The site on this target, a GNAT family N-acetyltransferase from Betaproteobacteria, posed a mixed chemical problem. A binder had to cover exposed nonpolar side chains (Leu39, Tyr52, Val54, Leu63) while accommodating a polar helix face, an acidic cluster (Glu56, Asp57, Asp62) and the open backbone of a strand.

Target sequence: MLHPAHVVHLPILRTLIRDGAANGTLDRELAADTRESALFFSNLRQALKTGYFVEEDPRTGDLTTVAVPGYVYIPDRGAASAPIGFGLFRATGFGYELWLTGVEAAWRGHGHGRAMVDALLNTPEGKRAYVMRVHRFGRDSAAMAHLLSSLGYACARESARHSWYVRADAPPGLAEYIRTATSAAPAVH

Starting 64-residue minibinder: MEFKSDRQREIFLAVADTAIRIARERDGSRRLALRVVEAIIRWIEDGNPDRPPPRIRIRRPRRR

Co-folded model of the target and the binder:
Amino acid sequence: MLHPAHVVHLPILRTLIRDGAANGTLDRELAADTRESALFFSNLRQALKTGYFVEEDPRTGDLTTVAVPGYVYIPDRGAASAPIGFGLFRATGFGYELWLTGVEAAWRGHGHGRAMVDALLNTPEGKRAYVMRVHRFGRDSAAMAHLLSSLGYACARESARHSWYVRADAPPGLAEYIRTATSAAPAVH
Amino acid sequence: MEFKSDRQREIFLAVADTAIRIARERDGSRRLALRVVEAIIRWIEDGNPDRPPPRIRIRRPRRR
């Protein structure tokens, strides 16, 4: 089951984001404790408090704010009383992107990733999550791509680092936006 | 400055602090930090807590 993400969840989010970065599922710059990654997690910490993440446009350097509603996942089965996974959405002009997800290493391979993503896509934000970027060469990338295809997403574009999955019921302007953008929105960093 | 609620004040302070840290990391200039604060003050003065904070331009001159 899902619970709203709060600032008290930062430690598990940091662990899972660094794990994903280390295995190529997320931007690898977040794997090590550097000044840049510390800035990302400071930004995330305040976003868990305020609901707003400060984004930098990679092309112009402009700063903006974006709503980032999020959830932590506690499995319905077993004795786990703490979150084992998370999902963060990112607001777009066309709804939401399912921006970041992760599941604890000890819980992978037991169907929890699928169960968590299914639950996330049934939240109010998830029902409007028309796009997800999947890192092309990460450990979990093929599994995520397969899952998204089974949920009605299709790969609409590939860039150097990402495959862009778009849902069939996406608003009419989204496909053109994805097709014409070099980097329509910041990935993880 | 005056805030219309404790929530608005909390958002302003946390977002401004983060934006200033990013600006310093990219440019290191106090001028960019002051522009960030100025933009956020205008968002607060608009007084609409349902609108997102304004876009804050941290324009290089650096494209290195």

The starting design laid its first helix across the site and ran an arginine-rich loop along the target strand. All structures, and all judgments of whether binding rose, fell or held, were computed rather than measured. Each variant was compared with the parent, the best design up to that point, and every mutation was in the binder.

## Variant 1: positions 25 and 58

Leucine in place of both Glu25 and Ile58 looked like a wash for predicted binding. Leu25 kept contact with target Leu39 but gave up the salt bridge to target Arg35, while removing a like-charge approach to target Glu36. These effects may have cancelled. Leu58 still lay against target Leu63 and also reached Gly61. The parent was retained.

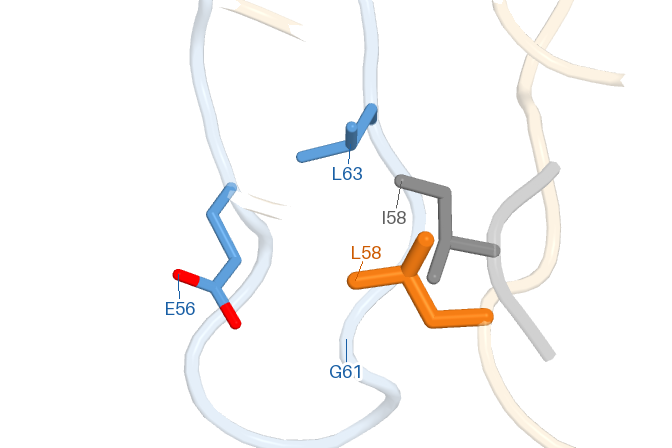
Leucine in place of Ile58 near target Glu56, Gly61 and Leu63, with the old side chain gray, the new one orange and target residues blue. The close-ups each come from a single predicted structure, whose polar contacts are dashed; the description keeps to bonds found in a majority of the models.

## Variant 2: positions 10 and 11

Tyrosine in place of Glu10, with leucine in place of Ile11, appeared detrimental to predicted binding. Glu10 had only grazed target Lys49 and Thr50, whereas Ile11 had rested on target Thr50 and Tyr52. The variant could not be placed reliably on the target, leaving the cause unresolved, and was dropped.

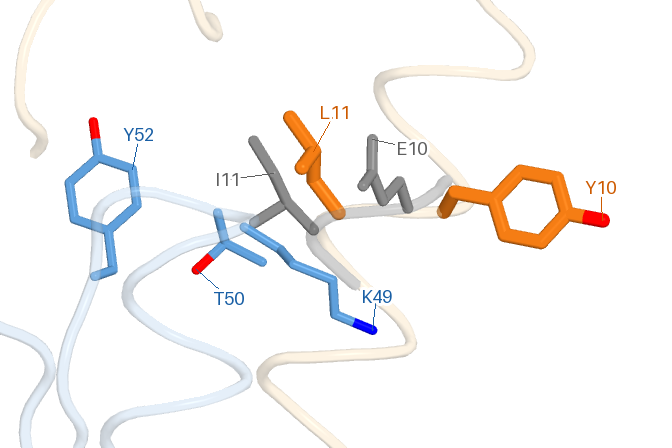
Tyrosine in place of Glu10 and leucine in place of Ile11, near target Lys49, Thr50 and Tyr52.

## Variant 3: positions 15 and 18

When tyrosine was introduced in place of Val15 and serine in place of Thr18, the modelled complex was far weaker. No dependable binding geometry emerged, and the parent stayed. Val15 had lightly touched target Gln46, Thr50, Tyr52, Val54 and Thr65, where a ring may not have fitted. Serine also lacked the methyl group of Thr18, which had lain against target Asn43, Gln46 and Val54.

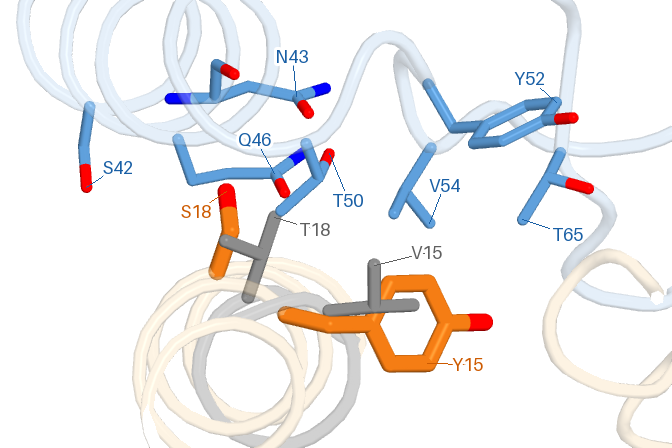
Tyrosine in place of Val15 and serine in place of Thr18, near target Asn43, Gln46, Thr50 and Val54.

## Variant 4: positions 54 and 58

Swapping in lysine for Pro54 and leucine for Ile58 gave a stronger predicted binder. Pro54 had made no stable contact, but Lys54 formed a backbone-to-backbone hydrogen bond with target Thr65. Unlike proline, lysine has a backbone NH, which plausibly extended pairing with the strand. Leu58 stayed on target Leu63 and added a backbone hydrogen bond to target Asp62. Neither mutation was tested alone, and both entered the parent.

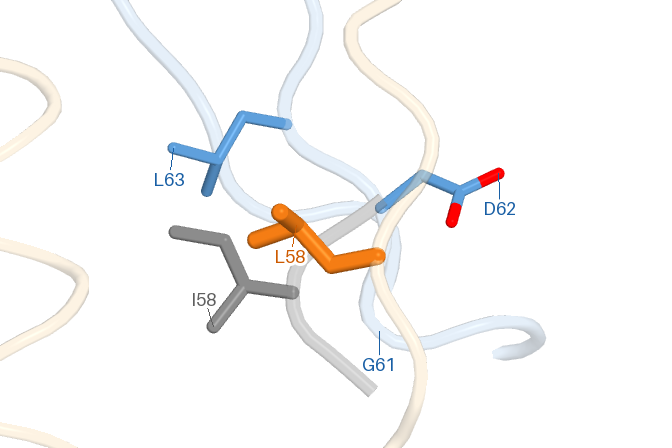
Leucine in place of Ile58, near target Gly61, Asp62 and Leu63.

## Variant 5: positions 15 and 53

The mutant with tyrosine in place of Val15 and histidine in place of Pro53 looked like a large step backward in the predictions. It had no trustworthy placement and was discarded. Pro53 had made a backbone hydrogen bond to target Thr65. Tyr15 was shared with variant 3, suggesting crowding at that position, although it was never isolated.

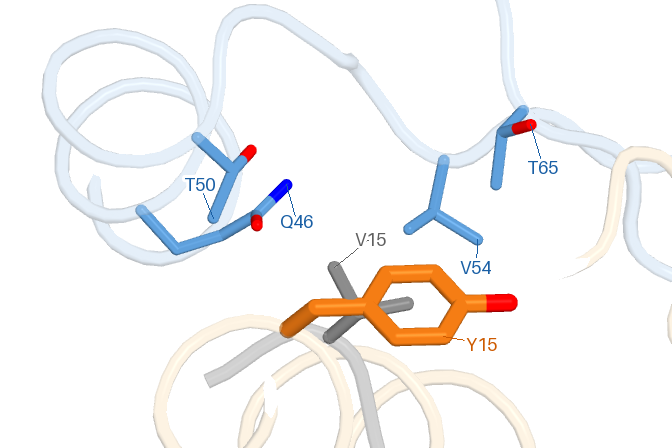
Tyrosine in place of Val15, near target Gln46, Thr50, Val54 and Thr65.

## Variant 6: positions 21 and 58

Lysine in place of Arg21, with methionine in place of Leu58, appeared to harm computed binding. Arg21 had lain against target Leu39 and hydrogen-bonded to Ser42, but the shorter lysine only brushed them. Met58 preserved the leucine's contacts and added packing on target Gly61 and Asp62. The visible loss was therefore at position 21, though either mutation could have been responsible. Neither was kept.

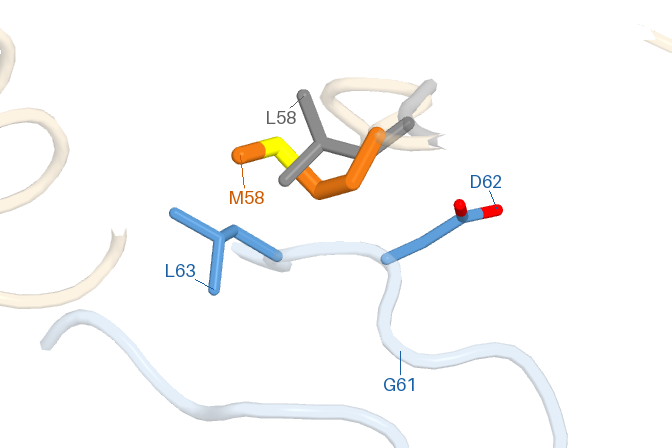
Methionine in place of Leu58, near target Gly61, Asp62 and Leu63.

## Variant 7: position 52

With valine in place of Pro52, the predicted complex was weaker. Valine touched target Tyr52 and Thr65 as proline had, but neighboring binder Arg51 lost its contacts with both. The proline ring may have held the loop in shape, and it was retained.

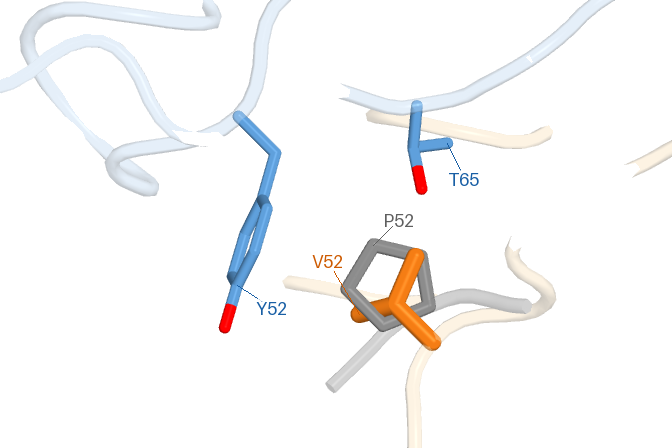
Valine in place of Pro52, near target Tyr52 and Thr65.

## Variant 8: position 14

Swapping in asparagine for Ala14 left the design a stronger binder in the model. Alanine had scarcely reached target Gln46 and Thr50, while the longer, polar asparagine settled against both. This probably outweighed the loss of binder Arg7's hydrogen bond to target Lys49 and Ile11's packing on target Thr50. Asn14 was carried forward.

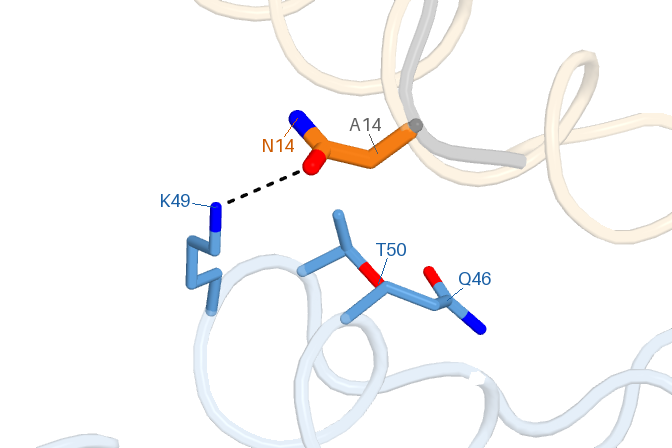
Asparagine in place of Ala14, near target Gln46, Lys49 and Thr50.

## Variant 9: position 18

Valine in place of Thr18 looked like an even trade computationally. The similarly shaped side chain met the same target residues, Asn43, Gln46 and Val54, suggesting that the threonine hydroxyl was dispensable. The parent was unchanged.

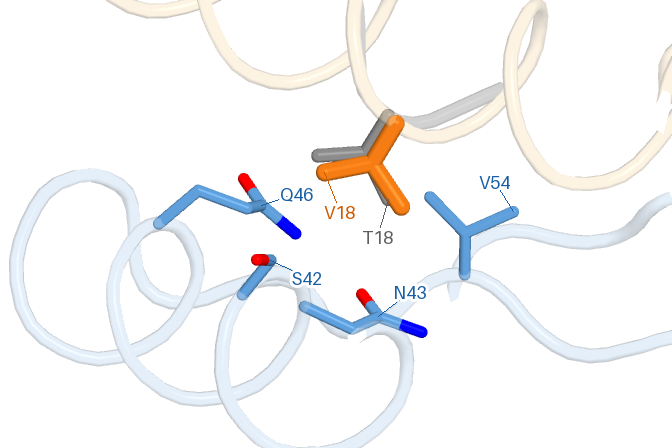
Valine in place of Thr18, near target Ser42, Asn43, Gln46 and Val54.

## Variant 10: position 48

Aspartate in place of Asn48 appeared beneficial to predicted binding and was adopted. Neither loop residue touched the target consistently, and the only contact change was that binder Arg7 no longer rested on target Thr50. The contacts did not explain the gain.

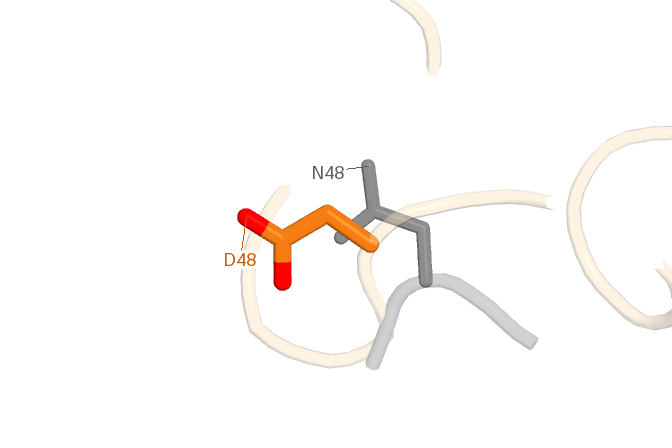
Aspartate in place of Asn48, with no target residue close enough to be drawn.

## Variant 11: position 52

When threonine was introduced in place of Pro52, the computed complex was much weaker. Threonine left target Tyr52 and barely reached Thr65. Binder Arg26 also lost its hold on target Gly61, although Arg7 and Ile11 regained contact with target Thr50. The pattern suggested that the binder had shifted without the proline's constraint, and the mutation was rejected.

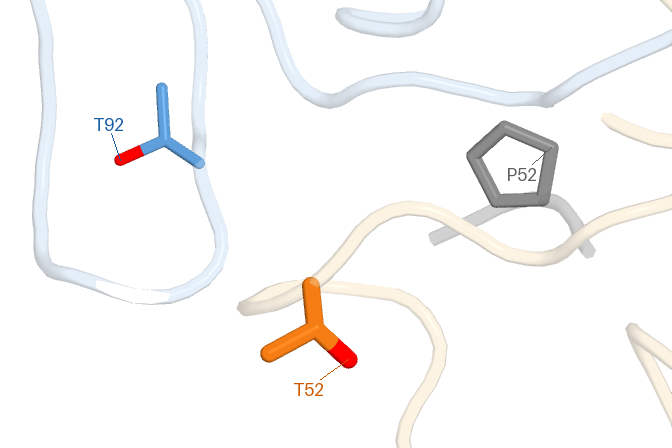
Threonine in place of Pro52, with the old binder laid onto the new pose and target Thr92 drawn.

## Variant 12: positions 11 and 58

Swapping in leucine for Ile11 and histidine for Leu58 produced a weaker predicted binder, which was set aside. Leu11 sat on target Thr50 and Tyr52, where isoleucine had by then only skimmed Thr50. His58, however, lost both the packing on target Leu63 and the backbone hydrogen bond to Asp62. A polar ring may have suited that spot poorly, but Leu11, also present in variant 2, could not be cleared.

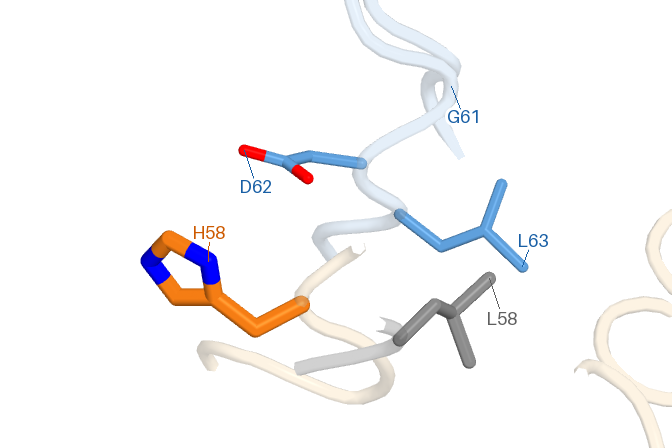
Histidine in place of Leu58, near target Gly61, Asp62 and Leu63.

## Variant 13: position 21

The mutant with histidine in place of Arg21 looked level with the parent in the predictions and was not adopted. Histidine kept the packing on target Leu39 but lost the hydrogen bond to Ser42. Taken with the lysine in variant 6, this suggested that covering Leu39 mattered more than that bond.

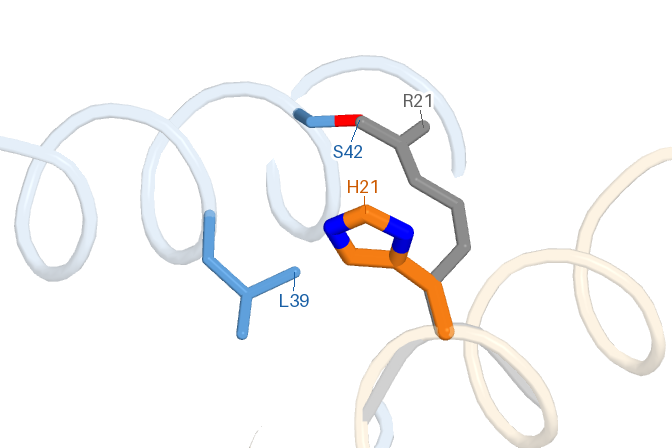
Histidine in place of Arg21, near target Leu39 and Ser42.

## Variant 14: positions 14 and 18

Glycine in place of Asn14, with valine in place of Thr18, appeared favorable for modelled binding. Glycine surrendered the packing on target Gln46 and Thr50 and a hydrogen bond to Lys49. Val18 met target Asn43 and Val54 but no longer Gln46, which gained a hydrogen bond with the backbone of binder Val15. Since Val18 alone had been neutral, glycine or the combination may have let the helix reseat. Asparagine had beaten alanine, however, so smaller was not simply better. Both mutations joined the parent.

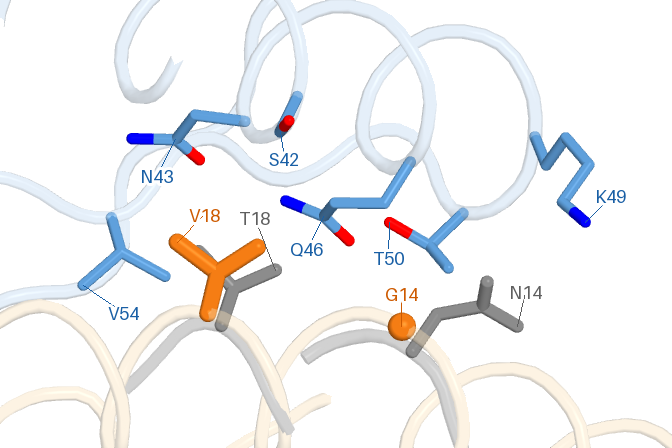
Glycine in place of Asn14 and valine in place of Thr18, near target Asn43, Gln46, Thr50 and Val54.

## Variant 15: position 52

With arginine in place of Pro52, the predicted complex was far weaker. Arginine kept contact with target Tyr52 and Thr65 and even added hydrogen bonding to Thr65. Yet binder Arg51 left target Tyr52, and Val15 lost its bond to target Gln46. The new bonds seemingly could not replace the proline's rigidity, so Pro52 stayed.

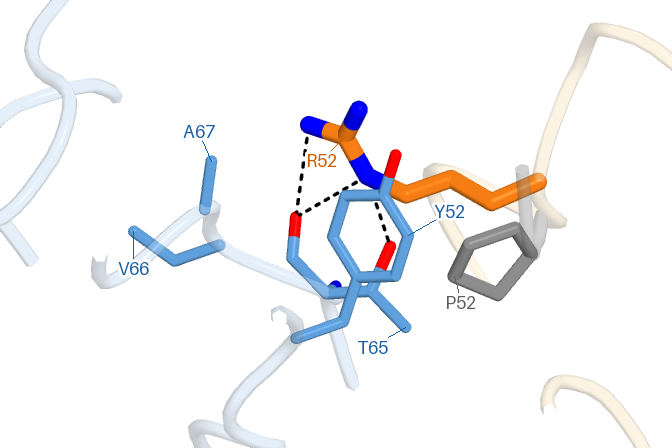
Arginine in place of Pro52, near target Tyr52, Thr65, Val66 and Ala67.

## Variant 16: position 57

Swapping in isoleucine for Arg57 left an about equally good predicted binder, and the parent stood. Both side chains lay against target Asp62. The starting design's salt bridge there was already absent in the parent, so the charge probably contributed little.

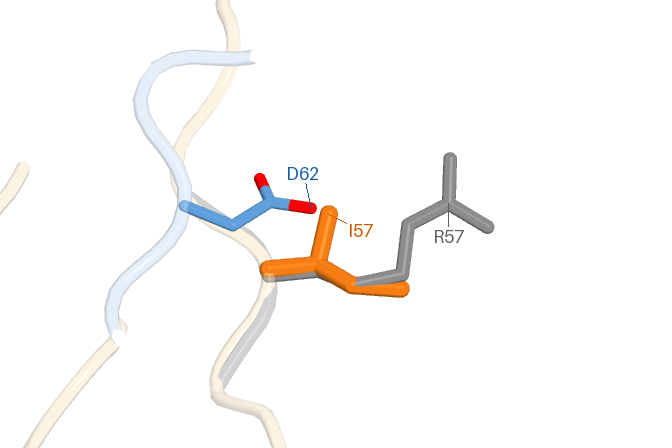
Isoleucine in place of Arg57, near target Asp62.

## What the predictions favored

The best design was variant 14, which differed from the start by Gly14, Val18, Asp48, Lys54 and Leu58. Its predicted binding was far better than the starting design's, and its interface was modelled with confidence.

Final sequence: MEFKSDRQREIFLGVADVAIRIARERDGSRRLALRVVEAIIRWIEDGDPDRPPKRIRLRRPRRR

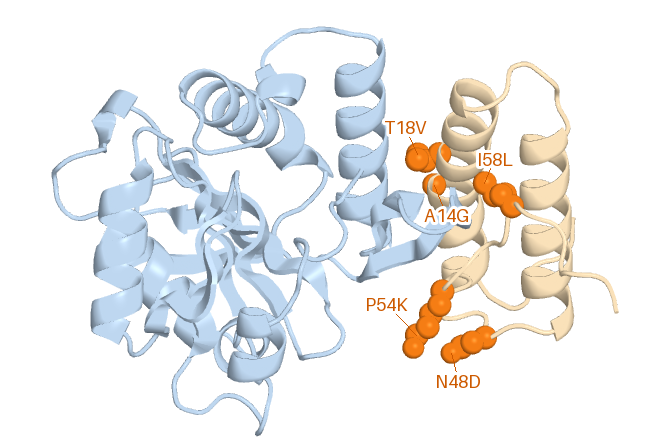
The final complex, with the target pale blue, the binder pale orange and side chains that differ from the start as orange spheres.

On the binder helix, the predictions favored compact, branched residues at 15, 18 and 22, with the latter two covering target Val54, and a side chain at 21 able to cover target Leu39. Glycine at 14 did best, in company with Val18. At the margins, binder Arg7 hydrogen-bonded to the backbone of target Thr50, while Glu25 and Arg26 formed salt bridges with target Arg35 and Glu56, respectively.

In the loop, they favored proline at 52 against target Tyr52, followed by backbone hydrogen bonds from positions 53, 54, 56 and 58 to target Thr65, Leu63 and Asp62. Binder Arg55 paired with target Asp57 and Asp62, and Leu58 covered target Leu63. Aspartate at 48 was preferred for no evident reason, and position 57 tolerated isoleucine.

The clearest change to avoid was replacing Pro52, even when the substitute added contacts. Tyrosine at 15, leucine at 11, lysine at 21 and histidine at 58 were also suspect, although each was tested only alongside another mutation.